# A minibinder interface with the PA14 domain of beta-hexosaminidase

The target was the PA14 domain of beta-hexosaminidase from Porphyromonas gingivalis.

Target sequence: APKPGLTIRTAYGDLYDVPDLQQVASWEVGTVSSLEEIMHGKEKITSPEVLERRVVEATGYVLIPEDGVYEFSTENNEFWIDNVKLIDNVGEVKKFSRRNSSRALQKGYHPIKTIWVGAIQGGWPTYWNYSRVMIRLKGEEK

Starting binder sequence: SLSFEEFNEYMKKAVDKYDKAIEKYMEIGDIEGAIKTFFALIEYLDEETKEFKEKNGVIDILNQ

The predicted pose of the binder on its target:
Amino acid sequence: APKPGLTIRTAYGDLYDVPDLQQVASWEVGTVSSLEEIMHGKEKITSPEVLERRVVEATGYVLIPEDGVYEFSTENNEFWIDNVKLIDNVGEVKKFSRRNSSRALQKGYHPIKTIWVGAIQGGWPTYWNYSRVMIRLKGEEK
Amino acid sequence: SLSFEEFNEYMKKAVDKYDKAIEKYMEIGDIEGAIKTFFALIEYLDEETKEFKEKNGVIDILNQ
Repeated sequence: APKPGLTIRTAYGDLYDVPDLQQVASWEVGTVSSLEEIMHGKEKITSPEVLERRVVEATGYVLIPEDGVYEFSTENNEFWIDNVKLIDNVGEVKKFSRRNSSRALQKGYHPIKTIWVGAIQGGWPTYWNYSRVMIRLKGEEK
Repeated sequence: SLSFEEFNEYMKKAVDKYDKAIEKYMEIGDIEGAIKTFFALIEYLDEETKEFKEKNGVIDILNQ
């Protein structure tokens, strides 16, 4: 079974959309326990002003608890599961610009990837988007 | 039980209210007030999203 957490890589620049990732010269690589660690940067917020922009790619796994059709929602630029891009959201991440998609999934671990372009430290209001990827068995909203 | 879209609209209205308060703080040069209001917004969003996820069967596998 995969270990909890996400592998991340980050590249900095004056970015307003996802760049050609194969043309990125260097990446900072790390691990986080949640997307919220990346998106919020809570310990660094001392001003509402934008300090840096970057692209972040996070990879990991989701444990699907039962066979079914799942709905997905994110404001992130891209969301991939099973190496298929389900969501493509052009431009820098903006609050409440969520896109939805659906996919039938079998019980078990599924590889995921999500990609986000935005500011670090007070990239207000674009910075505050936490809980960037939501997944639910379709029909749970009844 | 709310759809993702209904929850998003609910949260958007709250954010708009906080944004207006933050804008007023920035207009009068009260940066500390703006930052406090921003953190209050973040806490509100966290609490509301947690409640939504619990009531609506959301799988939050990226936060393990």

All structures and effects on binding described here were computed predictions, not measurements.

## Helical contacts around the target's Tyr130 and Met134

The first trial, T49W, replaced a threonine in the binder's second helix that lay against the target's Tyr130 and hydrogen-bonded to it. Predicted binding was essentially unchanged, and the starting design remained the parent sequence. The mutant could not be placed reliably, so the tryptophan's contacts were unknown.

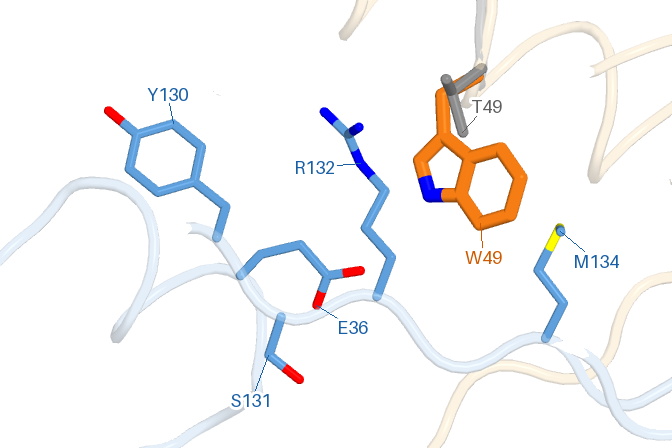
T49W near the target's Tyr130 and Arg132, with the old side chain gray, the new one orange and target residues blue. Each close-up shows one of several predicted models, with close polar atoms joined by dashes; a bond that most other predictions lack is treated as absent in the text.

In the first helix, F4M removed a ring that rested on the target's Glu71, Phe72, Ser73, Met134 and Arg136. The mutation was predicted to leave binding about the same and was not kept. This complex was also too uncertain to interpret.

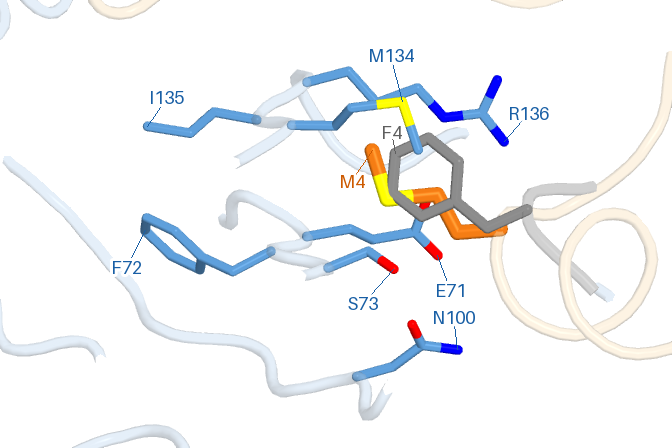
F4M beside the target's Glu71, Phe72, Ser73, Met134 and Arg136.

K53M changed a second-helix lysine that hydrogen-bonded to the target's Ser131. It was predicted to strengthen binding greatly, and the mutant became the parent sequence. The methionine settled against the target's Arg132 and Met134, and the binder shifted, its Asp46 forming a salt bridge with that arginine. Probably it helped to exchange a positive charge near an arginine for a flexible, nonpolar side chain.

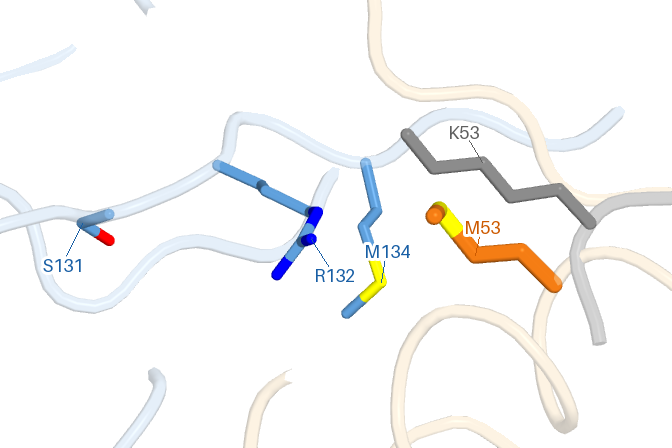
K53M with the target's Ser131, Arg132 and Met134.

## The binder's tail and the contacts of both helices

Ile61, in the binder's C-terminal tail, touched the target's Val62, Phe79, Ile112, Val133 and Ile135, and paired its backbone with that of Val133. I61F was predicted to weaken binding severely and was dropped. No dependable arrangement emerged, but a rigid ring may have fitted poorly in a hydrophobic site that accommodated isoleucine.

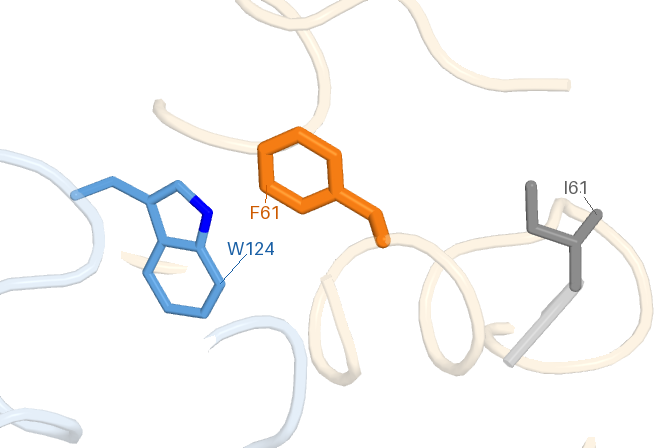
I61F and the target's Trp124, with the parent binder superimposed on the new pose.

D19V replaced a first-helix aspartate that now hydrogen-bonded to the target's Tyr127. Modelled binding hardly moved, so the aspartate stayed. Valine leaned on the target's Pro125, and this small nonpolar contact may simply have offset the lost hydrogen bond.

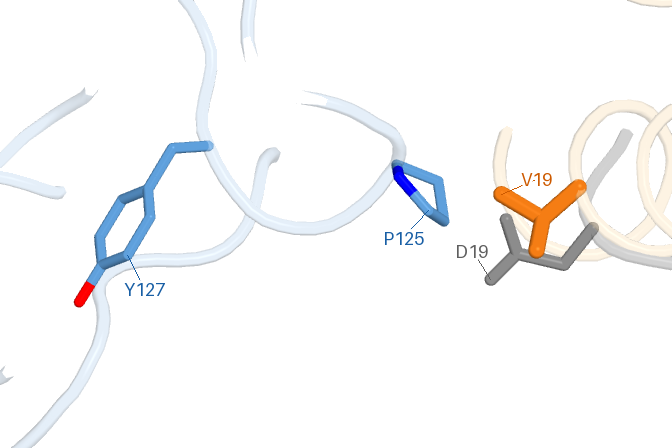
D19V with the target's Pro125 and Tyr127.

F4W enlarged the binder's Phe4, which by now touched the target's Asn100 as well as its earlier partners. The mutation was predicted to impair binding and was rejected. Tryptophan hydrogen-bonded to the target's Glu71 but lost contact with Phe72, and the binder's Leu2 lost its backbone hydrogen bond to the target's Arg136. The larger ring seemed unable to sit as phenylalanine did.

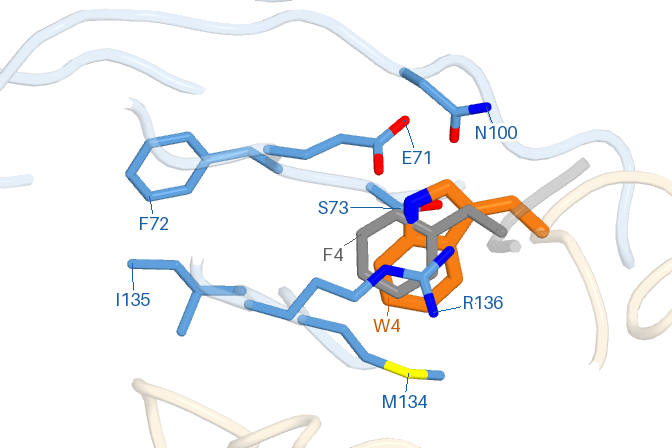
F4W among the target's Glu71, Phe72, Asn100, Met134 and Arg136.

M53W put an indole where the binder's methionine met the target's Arg132 and Met134. A large loss of binding was predicted, and methionine was retained. Tryptophan reached the same partners, but the salt bridge from the binder's Asp46 to the target's Arg132 disappeared, suggesting that its bulk disturbed the surroundings.

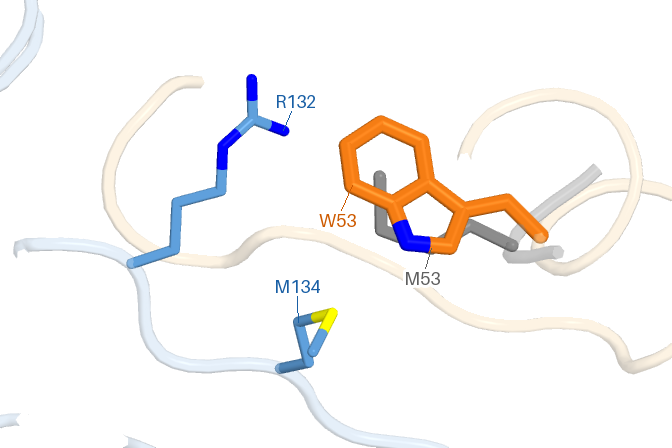
M53W against the target's Arg132 and Met134.

The next trial repeated F4M with Met53 present, removing the ring from the target's patch around Phe72 and Met134. This time it was predicted to weaken binding sharply, and it was discarded. The binder had no reliable placement. The ring probably mattered, and the starting design may have had too little predicted binding to reveal its loss.

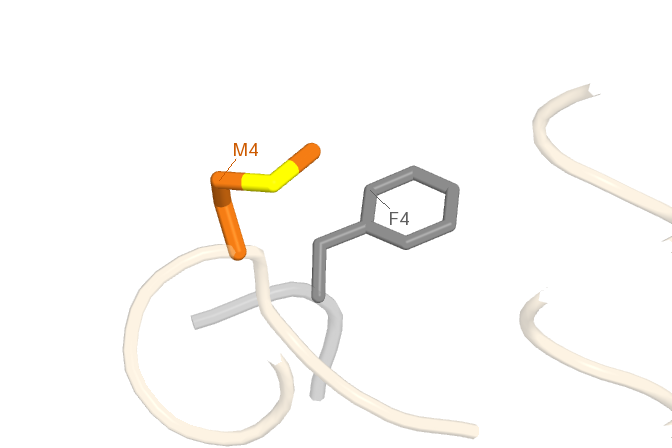
F4M, with the parent binder overlaid on the new pose.

I59L altered a tail residue whose backbone hydrogen-bonded to the backbone of the target's Ile135. It was predicted to impair binding greatly, so isoleucine stayed. The complex was too uncertain for contacts to explain this, although beta-branched isoleucine generally favors the extended conformation such pairing needs more than leucine does.

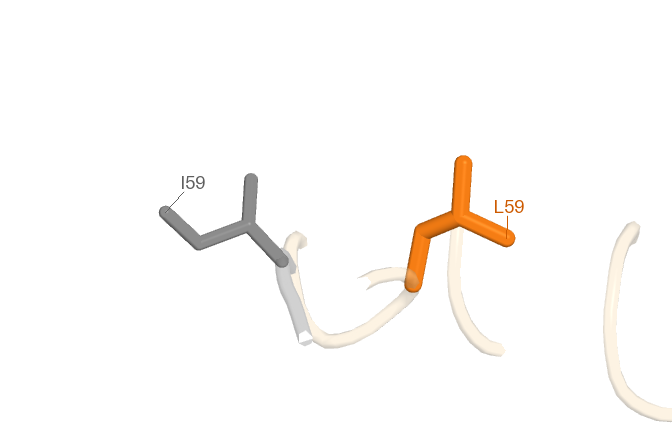
I59L, with the parent binder laid onto the new pose.

D19F exchanged the binder's Asp19, still bonded to the target's Tyr127, for an aromatic residue. Predicted binding improved slightly, and the mutation joined the parent sequence. Phenylalanine lay against the target's Lys95, while the binder's Ala34 gained contact with the target's Trp124. The ring may have reached the lysine's hydrocarbon stem where the shorter valine had not.

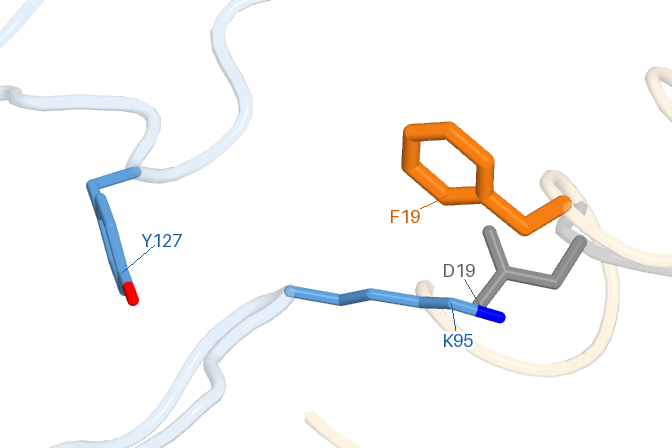
D19F with the target's Lys95 and Tyr127.

F4W was then tried on this parent sequence, in which the binder's Phe4 retained its contacts around the target's Phe72 and Met134. The prediction was for much weaker binding, and the mutation was set aside. Tryptophan again bonded to the target's Glu71 and left Phe72, while the binder shifted and lost its Leu2 backbone bond. Apparently the new hydrogen bond could not repay a poorer fit.

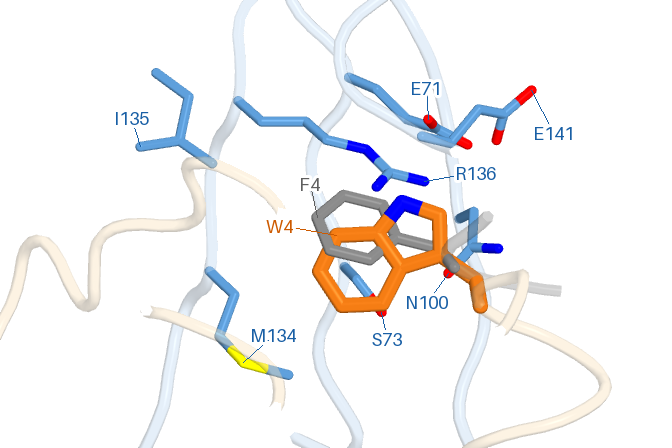
F4W near the target's Glu71, Ser73, Met134 and Arg136.

M53Y replaced the binder's methionine, which at this stage touched only the target's Met134. It was predicted to weaken binding and was not adopted. Tyrosine preserved that contact and hydrogen-bonded to the target's Arg132, while the binder's Phe19 left the target's Lys95. Taken with M53W, this suggested that the site suited a slender, flexible chain better than a ring.

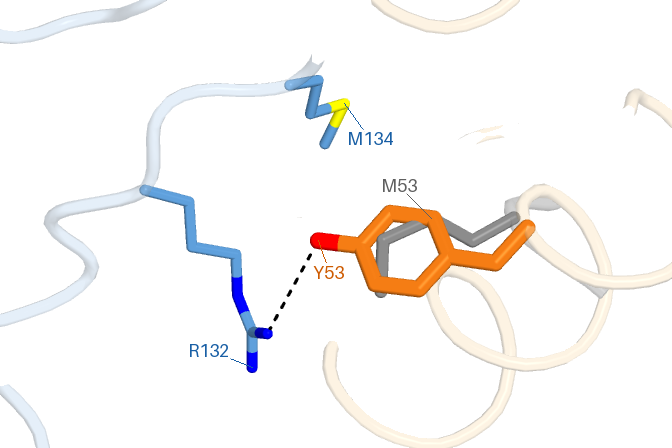
M53Y beside the target's Arg132 and Met134.

## The target's loops around Ile45 and Trp124

F39Y added a hydroxyl to a second-helix ring resting on the target's Ile45. No appreciable change in binding was predicted, and the parent sequence stood. Tyrosine kept that contact, hydrogen-bonded to the same residue's backbone and reached the target's Tyr127. The new bond may only have balanced the cost of taking the hydroxyl out of water.

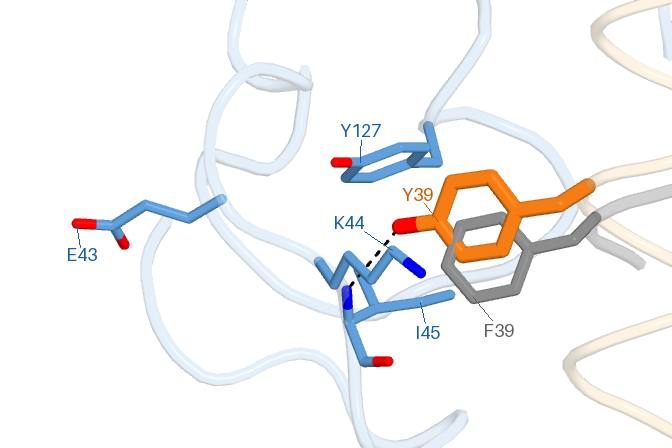
F39Y with the target's Lys44, Ile45 and Tyr127.

Next door, F38I shrank a side chain that contacted the target's Ile45, Trp124 and Trp128. Computed binding stayed about level, and the mutation was not carried forward. Isoleucine still met both target tryptophans and touched Pro48 instead of Ile45, so a smaller hydrophobic residue appeared sufficient.

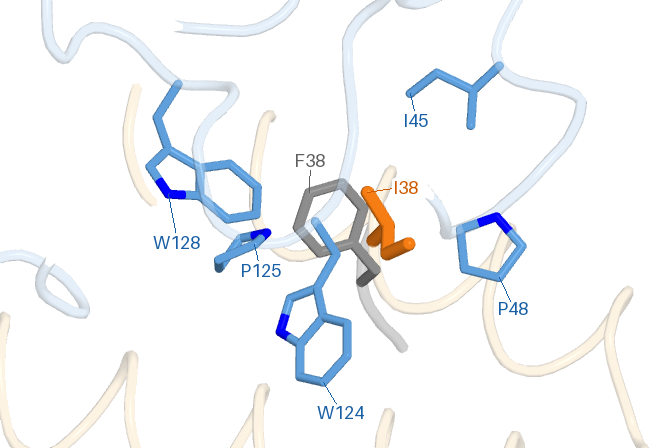
F38I among the target's Ile45, Pro48, Trp124 and Trp128.

F39E substituted an acid for the binder's ring on the target's Ile45. Its predicted effect was roughly neutral, and phenylalanine stayed. Glutamate formed a salt bridge with the target's Lys44 and still touched Ile45, bonding to its backbone. Since three different side chains performed alike, this position probably contributed little selectivity.

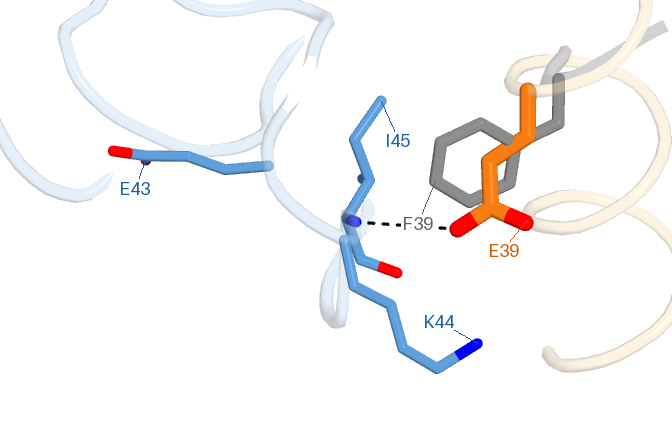
F39E near the target's Glu43, Lys44 and Ile45.

## The tail beside the target's Arg132 and Leu35

D60W replaced a tail aspartate that formed a salt bridge with the target's Arg132. The mutation was predicted to impair binding severely and was rejected. Tryptophan lay against the target's Arg132 and Met134, but this packing likely could not substitute for a compact countercharge.

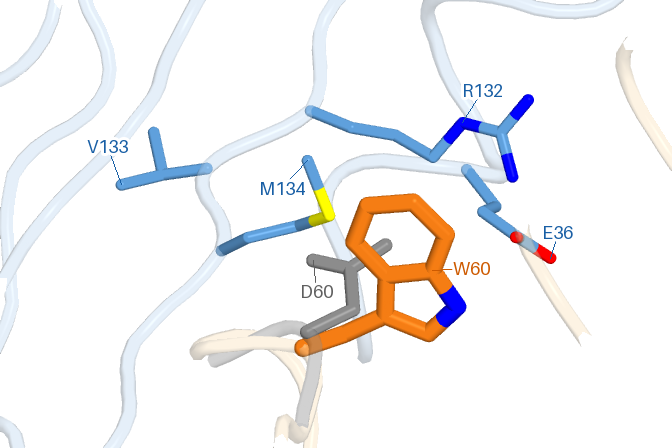
D60W with the target's Arg132, Val133 and Met134.

N63P changed a tail asparagine that touched the target's Glu36 and hydrogen-bonded to the target's backbone at Leu35, Glu36 and Ser131. It was predicted to strengthen binding and was kept. Proline nestled against the target's Leu6, Ser33 and Ser34, and took over a backbone hydrogen bond to the target's Leu35 from the binder's Leu62. The binder's Gln64 now bonded to the target's backbone at Glu36 and Ser131. Proline may have stiffened the tail in a shape that added packing while preserving those polar partners.

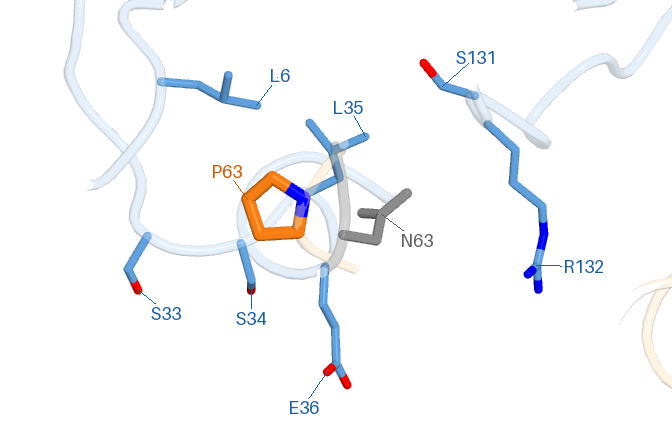
N63P beside the target's Leu6, Ser33, Ser34, Leu35 and Glu36.

## The interface as a whole

The best design combined K53M, D19F and N63P. It was predicted to bind far better than the starting design, with moderate confidence in its modelled interface.

Final binder sequence: SLSFEEFNEYMKKAVDKYFKAIEKYMEIGDIEGAIKTFFALIEYLDEETKEFMEKNGVIDILPQ

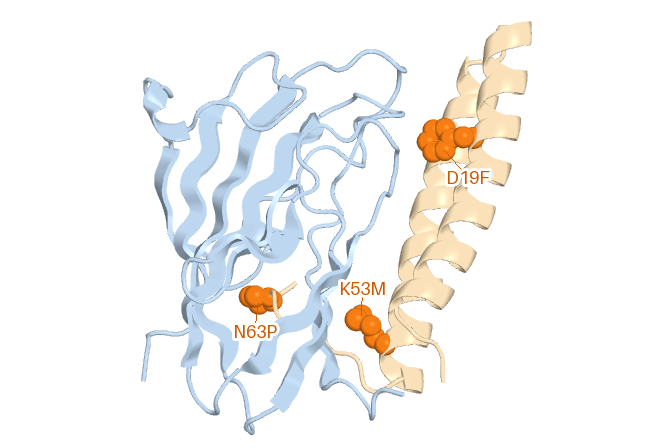
The final complex, with the target pale blue, the binder pale orange and side chains that differ from the start as orange spheres.

The predictions favored a binder that fitted closely along the target's stretch from Arg132 to Arg136. That meant flexible, nonpolar methionine at binder position 53, rather than lysine, tyrosine or tryptophan, and phenylalanine at position 4, rather than methionine or tryptophan. In the binder's tail they favored beta-branched Ile59, acidic Asp60 beside the target's Arg132, aliphatic Ile61 in the hydrophobic site, and Pro63 near the target's Leu35.

Toward the target's loops the preferences were looser: phenylalanine at binder position 19 helped slightly, and positions 38 and 39 tolerated the substitutions tried. The predictions argued against bulkier rings at binder positions 4, 53, 60 and 61, against even the conservative change to leucine at 59, and against giving up a good fit for an extra hydrogen bond.